# A nanobody against a secreted Streptomyces protein

The target, a secreted Streptomyces protein or one domain of it: MTAEWYVLIEEDTLKTENPDGVEVQLHRWMLVGMHHIGQDQAEAIAAAEDAALHYIPGVLARRARPGDEPARHVYLAQDGAWVALVRQRYRECHIRVTTARLVHSQEEKEAPPKSLKEKFRSLLEDPSPPVQPWTWTPPDKPE

The starting nanobody: EVQLVESGGGVVQPGGSLRLSCVASRIIGRIKSMAWYRQTPGNQRDWLATILATGVTVYADSVKGRFTVSRDNAKNTVYLQMNSLRPEDTALYYCRDLSSGYWGQGTLVTVSS

Co-folded model of the target and the binder:
């Protein structure tokens, strides 16, 4: 199968949370862009560099004024990822841009709604155990 | 109108060298990210090397150490220096502007004794 290449953009943003009335600031890497490029890896790599050079994080873009140009340092890591520090008006944001192949895609399916007959029968029967959420467990090691 | 013109192909003996050129027209504007590909009959075009807008170069494993991509911004030209050529390098060589997607017409390289 021919590979489908994407450009992925992640931002390091500060998120304020207030558990139990205590304000904390957390760094969260958010996947903010998944841009389809096509089957040509070279094209995807060029697009990733273009994003690293030009993408403006939302936290900075919302505060931009006409004529602003942010300070920017762009690094190419040995593993091929672009890492950029973007700074404007005393705010900074780190971004990470990578190329990736899409290897699996599955659309959401909702279970069909129960019919009125099925809903009524469920009320008359003993409740079944709740459906367990999906969990992942490491495979057992062979001994 | 022709946007990219490759040149420098020809016949060379195994172990020889060639330098290909790709001149970008003013319609392309200032070159940014450019790549070289090659194609043999009945096969898809294979990517060989890229020079990115920043000057960073990336190579396919099959040509690392033998091929070097470079550019001359004053001439709006990208080069592919090919050394230690093998008969398997015989192909039609294309340049491509990765920003616009335009392809050149190709230049033929034949490596034969």
């Amino acid at each position: 199968m021919t590979a489908e290449w994407y450009v992925l953009i992640e931002e390091d943003t500060l998120k304020t949370e207030n558990p139990d009335g205590v304000e904390v600031q957390l760094h969260r890497w958010m996947l903010v862009g998944m841009h389809h490029i096509g089957q040509d890896q070279a094209e995807a790599i060029a697009a990733a560099e273009d994003a690293a050079l030009h993408y403006i994080p939302g936290v900075l873009a919302r505060r931009a004024r006409p004529g602003d140009e942010p300070a920017r340092h762009v690094y190419l890591a040995q593993d091929g990822a672009w890492v950029a520090l973007v700074r404007q008006r005393y705010r900074e944001c780190h971004i990470r841009v990578t190329t990736a192949r899409l290897v699996h895609s599955q659309e959401e399916k909702e279970a069909p709604p129960k019919s009125l007959k099925e809903k009524f029968r469920s009320l008359l029967e003993d409740p079944s155990p709740p459906v367990q959420p999906w969990t992942w467990t490491p495979p057992d090691k062979p001994e | 109108e022709v946007q990219l013109v490759e040149s420098g192909g020809g016949v060379v003996q195994p172990g020889g060298s060639l330098r290909l050129s790709c001149v970008a027209s003013r319609i392309i504007g200032r070159i940014k990210s450019m790549a070289w590909y090659r194609q043999t009959p009945g096969n898809q075009r294979d990517w060989l090397a890229t020079i990115l807008a920043t000057g960073v170069t990336v190579y396919a494993d099959s040509v690392k150490g033998r091929f070097t991509v470079s550019r001359d911004n004053a001439k709006n030209t990208v080069y592919l220096q090919m050394n230690s050529l093998r008969p398997e390098d015989t192909a039609l060589y294309y340049c491509r502007d990765l920003s616009s997607g335009y392809w050149g017409q190709g230049t033929l390289v034949t490596v034969s004794s």

The site is a largely helical surface where the target's acidic Glu43, Glu49 and Asp50 lie among Ala42, Ile45, Ala46, Leu53 and His54. Asp40 sits in a loop, and Leu76 and Trp82 on strands. Nanobody residues are numbered sequentially, not by an antibody scheme. All structures and binding effects here come from computation rather than experiment.

## CDR2 and the target's helix and strands

With glutamate in place of Ala53 and serine in place of Thr54, both in CDR2, the first mutant outperforms the starting nanobody in silico. Both positions keep their hydrogen bonds to the target's Glu49. Glu53 gains a hydrogen bond to the target's His54 and rests against Leu53, though it approaches the like charge of Asp50. Ser54 gives up threonine's packing on Glu49 and Leu53, and the nanobody's Leu52 loses touch with the target's Trp82. The new contacts may outweigh these costs, but neither substitution is tested alone. Both are carried forward.

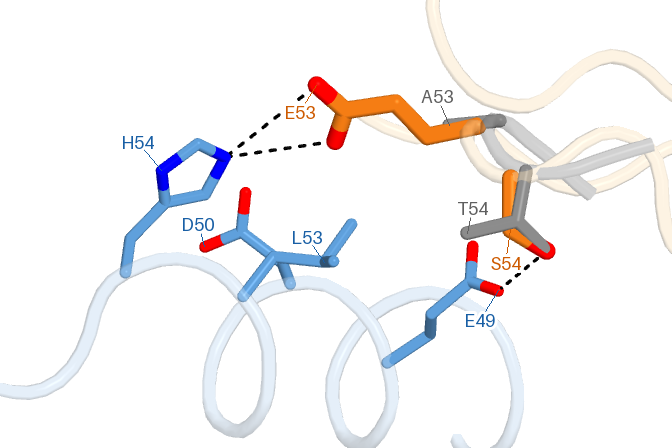
Glutamate in place of Ala53 and serine in place of Thr54, with old side chains gray, new ones orange, and the target's Glu49, Asp50, Leu53 and His54 blue. Each close-up shows one of several predicted models, with close polar atoms joined by dashes; some don't hold up in repeat predictions, and the text doesn't count them.

Glutamate in place of Thr50 ranks far lower than the best design so far. This CDR2 threonine only grazes the target's Ala42, and the mutant cannot be placed reliably. A longer, charged side chain may be hard to accommodate beside a nonpolar spot on an acidic surface.

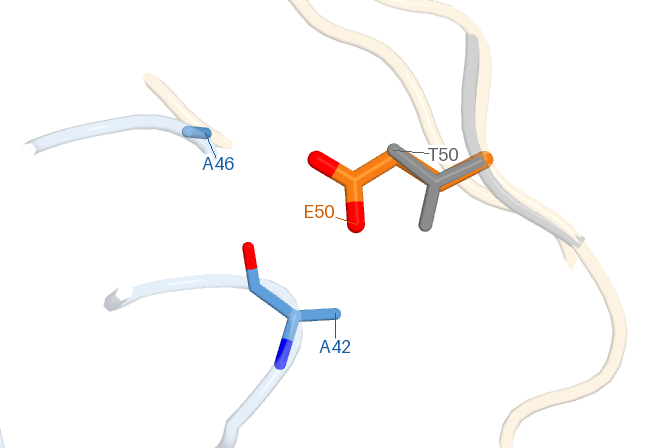
Glutamate in place of Thr50, overlaid on the earlier pose near the target's Ala42 and Ala46.

Predicted affinity increases with isoleucine in place of Val56. Both side chains lie against the target's Leu76, so no new partner explains the gain; the extra carbon may fill this hydrophobic contact better. Ile56 joins the best design so far.

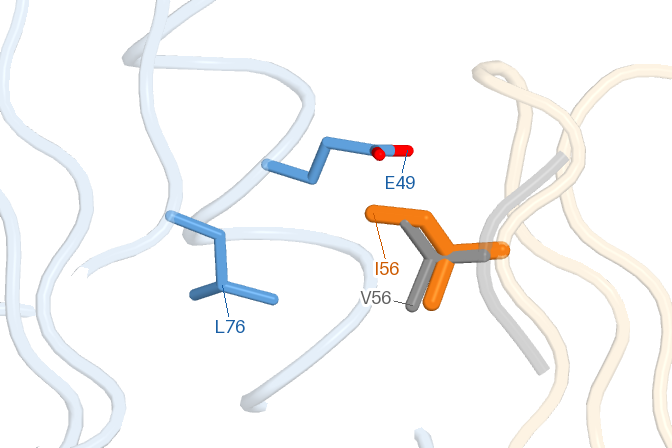
Isoleucine in place of Val56, with the target's Glu49 and Leu76.

## CDR3 over the target's alanines

Lysine in place of Leu98, in CDR3, is predicted to be severely damaging. Leucine covers the target's Ala42 and Ala46, whereas the mutant has no dependable binding geometry. Despite the acidic residues nearby, these methyl groups probably make a poor setting for a charge.

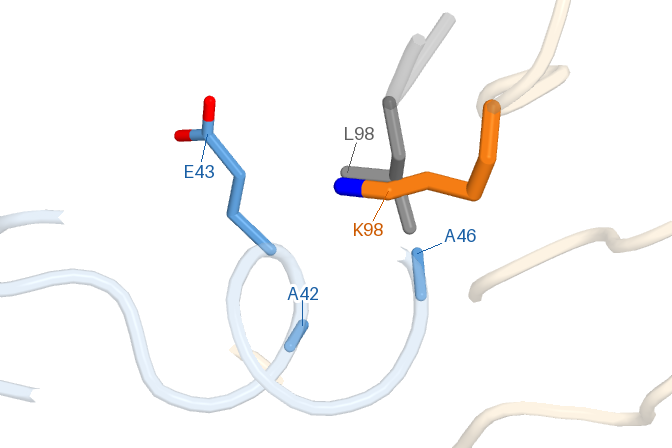
Lysine in place of Leu98, with the target's Ala42, Glu43 and Ala46.

Histidine in place of Leu98 ranks worse than the best design so far. The ring keeps both alanine contacts and also reaches the target's Glu43. Broader contact is evidently not enough, perhaps because its polar nitrogens are costly to bury. Leucine stays.

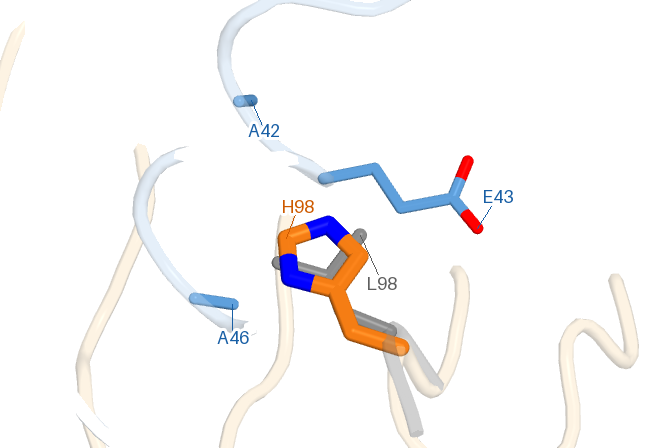
Histidine in place of Leu98, with the target's Ala42, Glu43 and Ala46.

## The CDR2 contacts and the acidic patch

With valine in place of Leu52, predicted affinity decreases sharply. This CDR2 leucine nestles against the target's Ile45, Ala46 and Glu49. The mutant's placement is uncertain, but valine, though also hydrophobic, may be too short to span them.

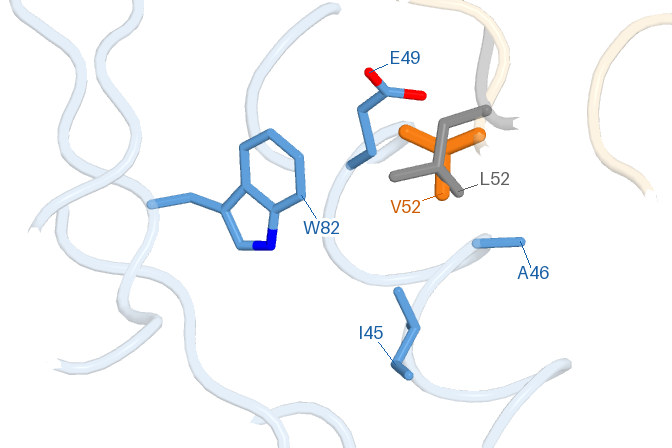
Valine in place of Leu52, with the target's Ile45, Ala46, Glu49 and Trp82.

Arginine in place of Leu52 underperforms badly in silico. It could in principle pair with the target's Glu49, yet no convincing complex emerges. A long, charged side chain probably fits poorly against Ile45 and Ala46.

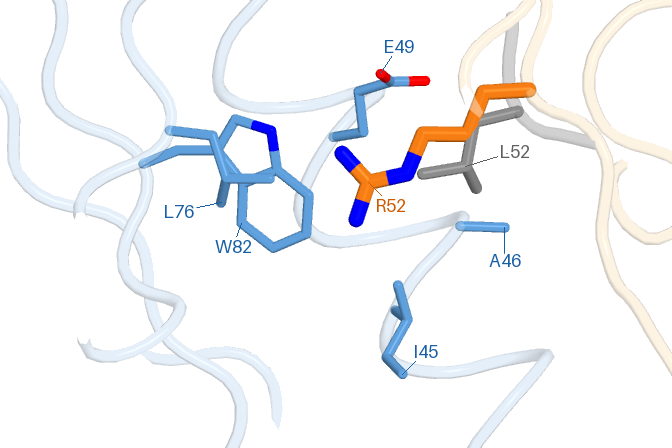
Arginine in place of Leu52, overlaid on the earlier pose near the target's Ile45, Ala46, Glu49, Leu76 and Trp82.

The mutant with alanine in place of Ser33 and tyrosine in place of Leu52 ranks much lower, and its docking is unresolved. Ser33, in CDR1, only brushes the target's Ala46 and Glu49. Tyrosine may be too bulky for the space leucine fills, although the two effects cannot be separated.

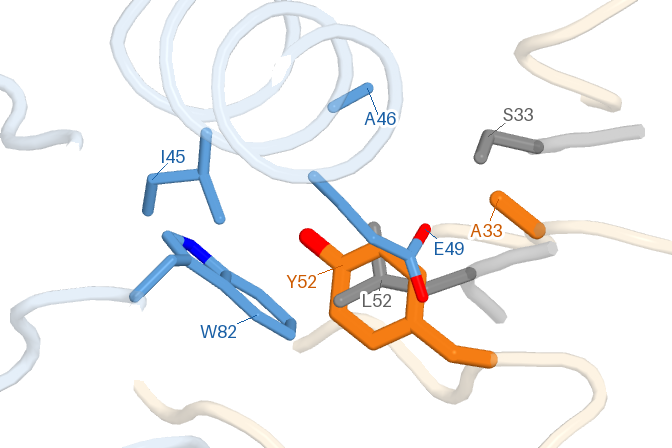
Tyrosine in place of Leu52 and alanine in place of Ser33, with the target's Ile45, Ala46, Glu49 and Trp82.

Leucine in place of Ile56, together with leucine in place of Arg96, is predicted to be highly damaging. No trustworthy structure results. The first substitution reshapes the side chain touching the target's Leu76; the second removes the charge with which CDR3 forms salt bridges to Asp40 and Glu43. That loss seems the likelier cause, but this pair cannot establish it.

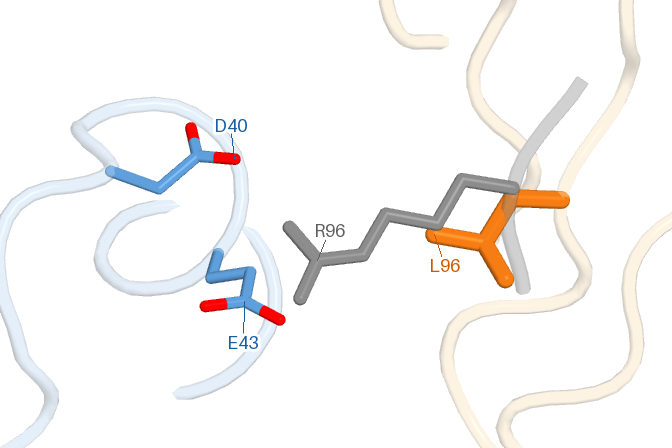
Leucine in place of Arg96, with the target's Asp40 and Glu43.

Asparagine in place of Ser54 ranks far worse. Serine hydrogen-bonds to the target's Glu49 through both backbone and side chain, as threonine did before it. The mutant has no well-defined pose, and its longer amide may be unable to reproduce the geometry of a small hydroxyl.

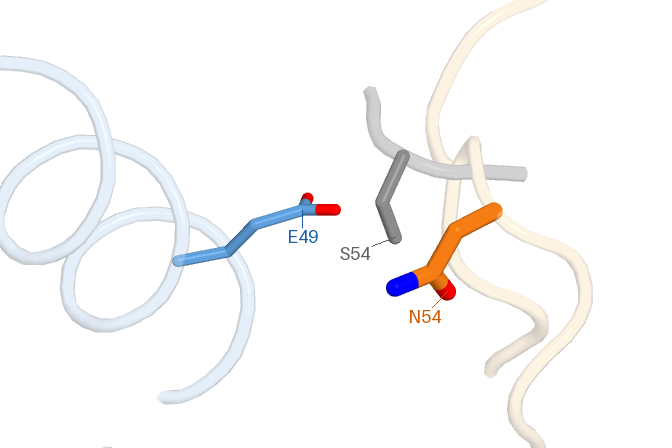
Asparagine in place of Ser54, with the target's Glu49.

Threonine in place of Leu52 brings a steep decrease in predicted affinity, leaving the binding mode unclear. Shaped like valine but more polar, it presumably also fails to cover the target's Ile45 and Ala46.

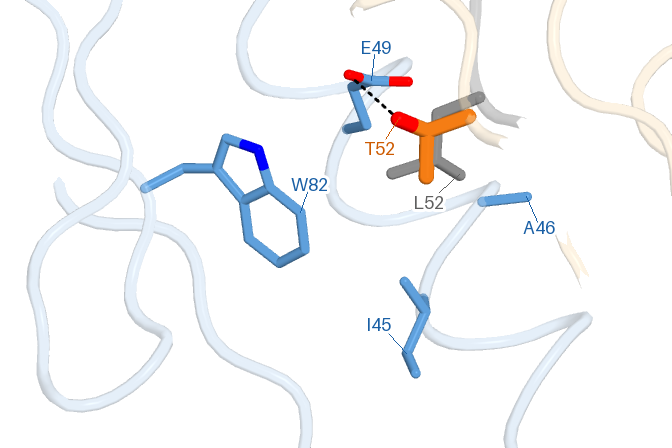
Threonine in place of Leu52, with the target's Ile45, Ala46, Glu49 and Trp82.

## The helical face and the Asp40 loop

Phenylalanine in place of Leu98 is predicted to be advantageous. It keeps leucine's contacts with the target's Ala42 and Ala46 and extends to Glu43. Histidine reaches the same residues yet ranks lower, which suggests that the wider coverage pays off when the ring is nonpolar. Phe98 is carried forward.

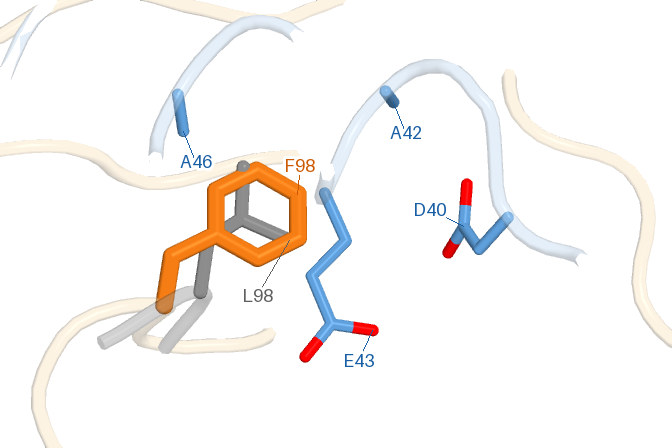
Phenylalanine in place of Leu98, with the target's Asp40, Ala42, Glu43 and Ala46.

Combining leucine in place of Lys32 with lysine in place of Arg96 gives a mutant that ranks far below the best design so far, with no credible docking. Lys32, in CDR1, makes only marginal contact with the target's His54. Lysine at 96 keeps the charge but lacks arginine's broad guanidinium group, which may be needed to bridge the target's Asp40 and Glu43. Either substitution could be responsible.

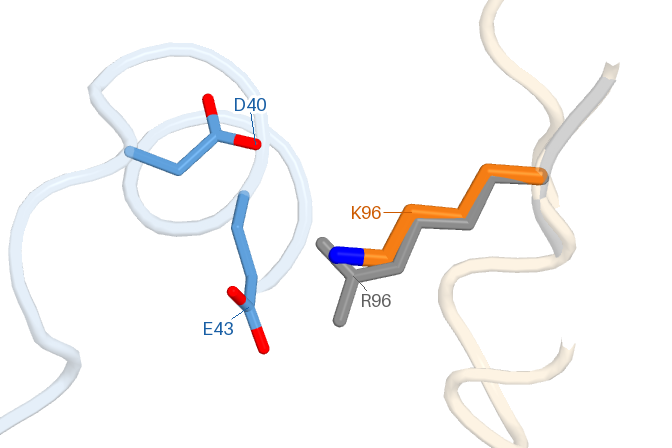
Lysine in place of Arg96, overlaid on the earlier pose near the target's Asp40 and Glu43.

Glutamine in place of Leu52 underperforms by a wide margin in silico and yields no reliable complex. It is close to leucine in size but would bring a polar amide to the target's Ile45 and Ala46. The substitutions here together suggest that both shape and hydrophobicity matter.

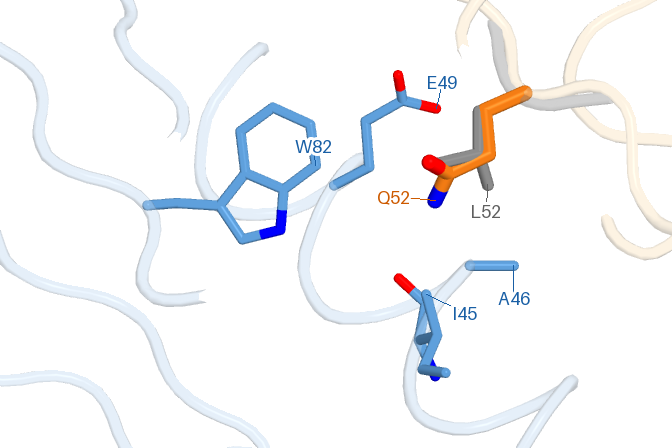
Glutamine in place of Leu52, with the target's Ile45, Ala46, Glu49 and Trp82.

With tryptophan in place of Arg96, the mutant ranks far lower and its orientation is uncertain. A bulky, neutral indole cannot form salt bridges with the target's Asp40 and Glu43. This substitution, made alone, supports the inference that arginine matters here.

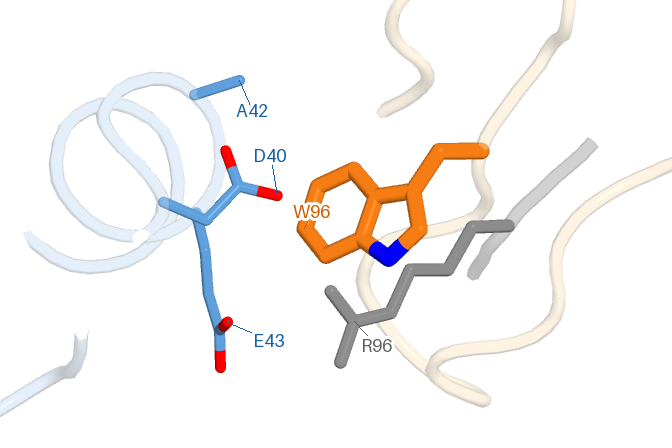
Tryptophan in place of Arg96, with the target's Asp40, Ala42 and Glu43.

## The interface as a whole

The best design overall carries Glu53, Ser54, Ile56 and Phe98: EVQLVESGGGVVQPGGSLRLSCVASRIIGRIKSMAWYRQTPGNQRDWLATILESGITVYADSVKGRFTVSRDNAKNTVYLQMNSLRPEDTALYYCRDFSSGYWGQGTLVTVSS

It ranks far higher than the starting nanobody, and its interface is predicted with moderate confidence.

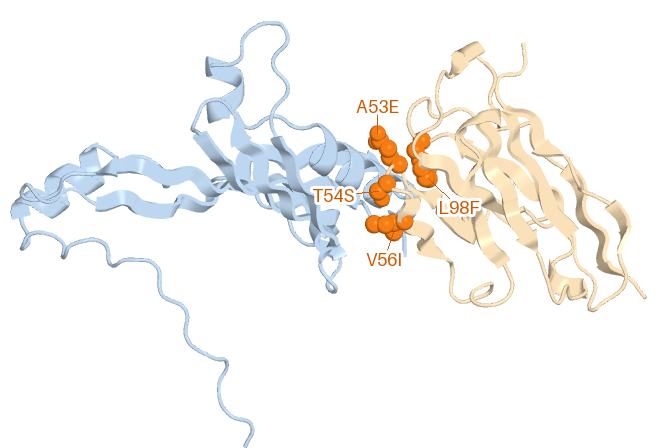
The final complex, with the target pale blue, the nanobody pale orange and the side chains that differ from the start as orange spheres.

The predictions favor well-fitted nonpolar side chains on the target's hydrophobic spots: the nanobody's Leu52 against Ile45 and Ala46, Ile56 against Leu76, and Phe98 over Ala42 and Ala46. Among polar contacts, they favor Arg96 bridging the target's Asp40 and Glu43, and a small hydroxyl at nanobody position 54 for Glu49. Glu53, reaching the target's His54, is supported only in combination with Ser54. The framework's Tyr37 and Trp47 contact the target's Asp40 and Ala42, respectively, but remain untested.

The predictions disfavor glutamate at nanobody position 50, asparagine at 54, polar or charged side chains at 98, and every replacement tried for Leu52 or Arg96. Although the site is acidic, positive charge is not favored where it would displace hydrophobic packing.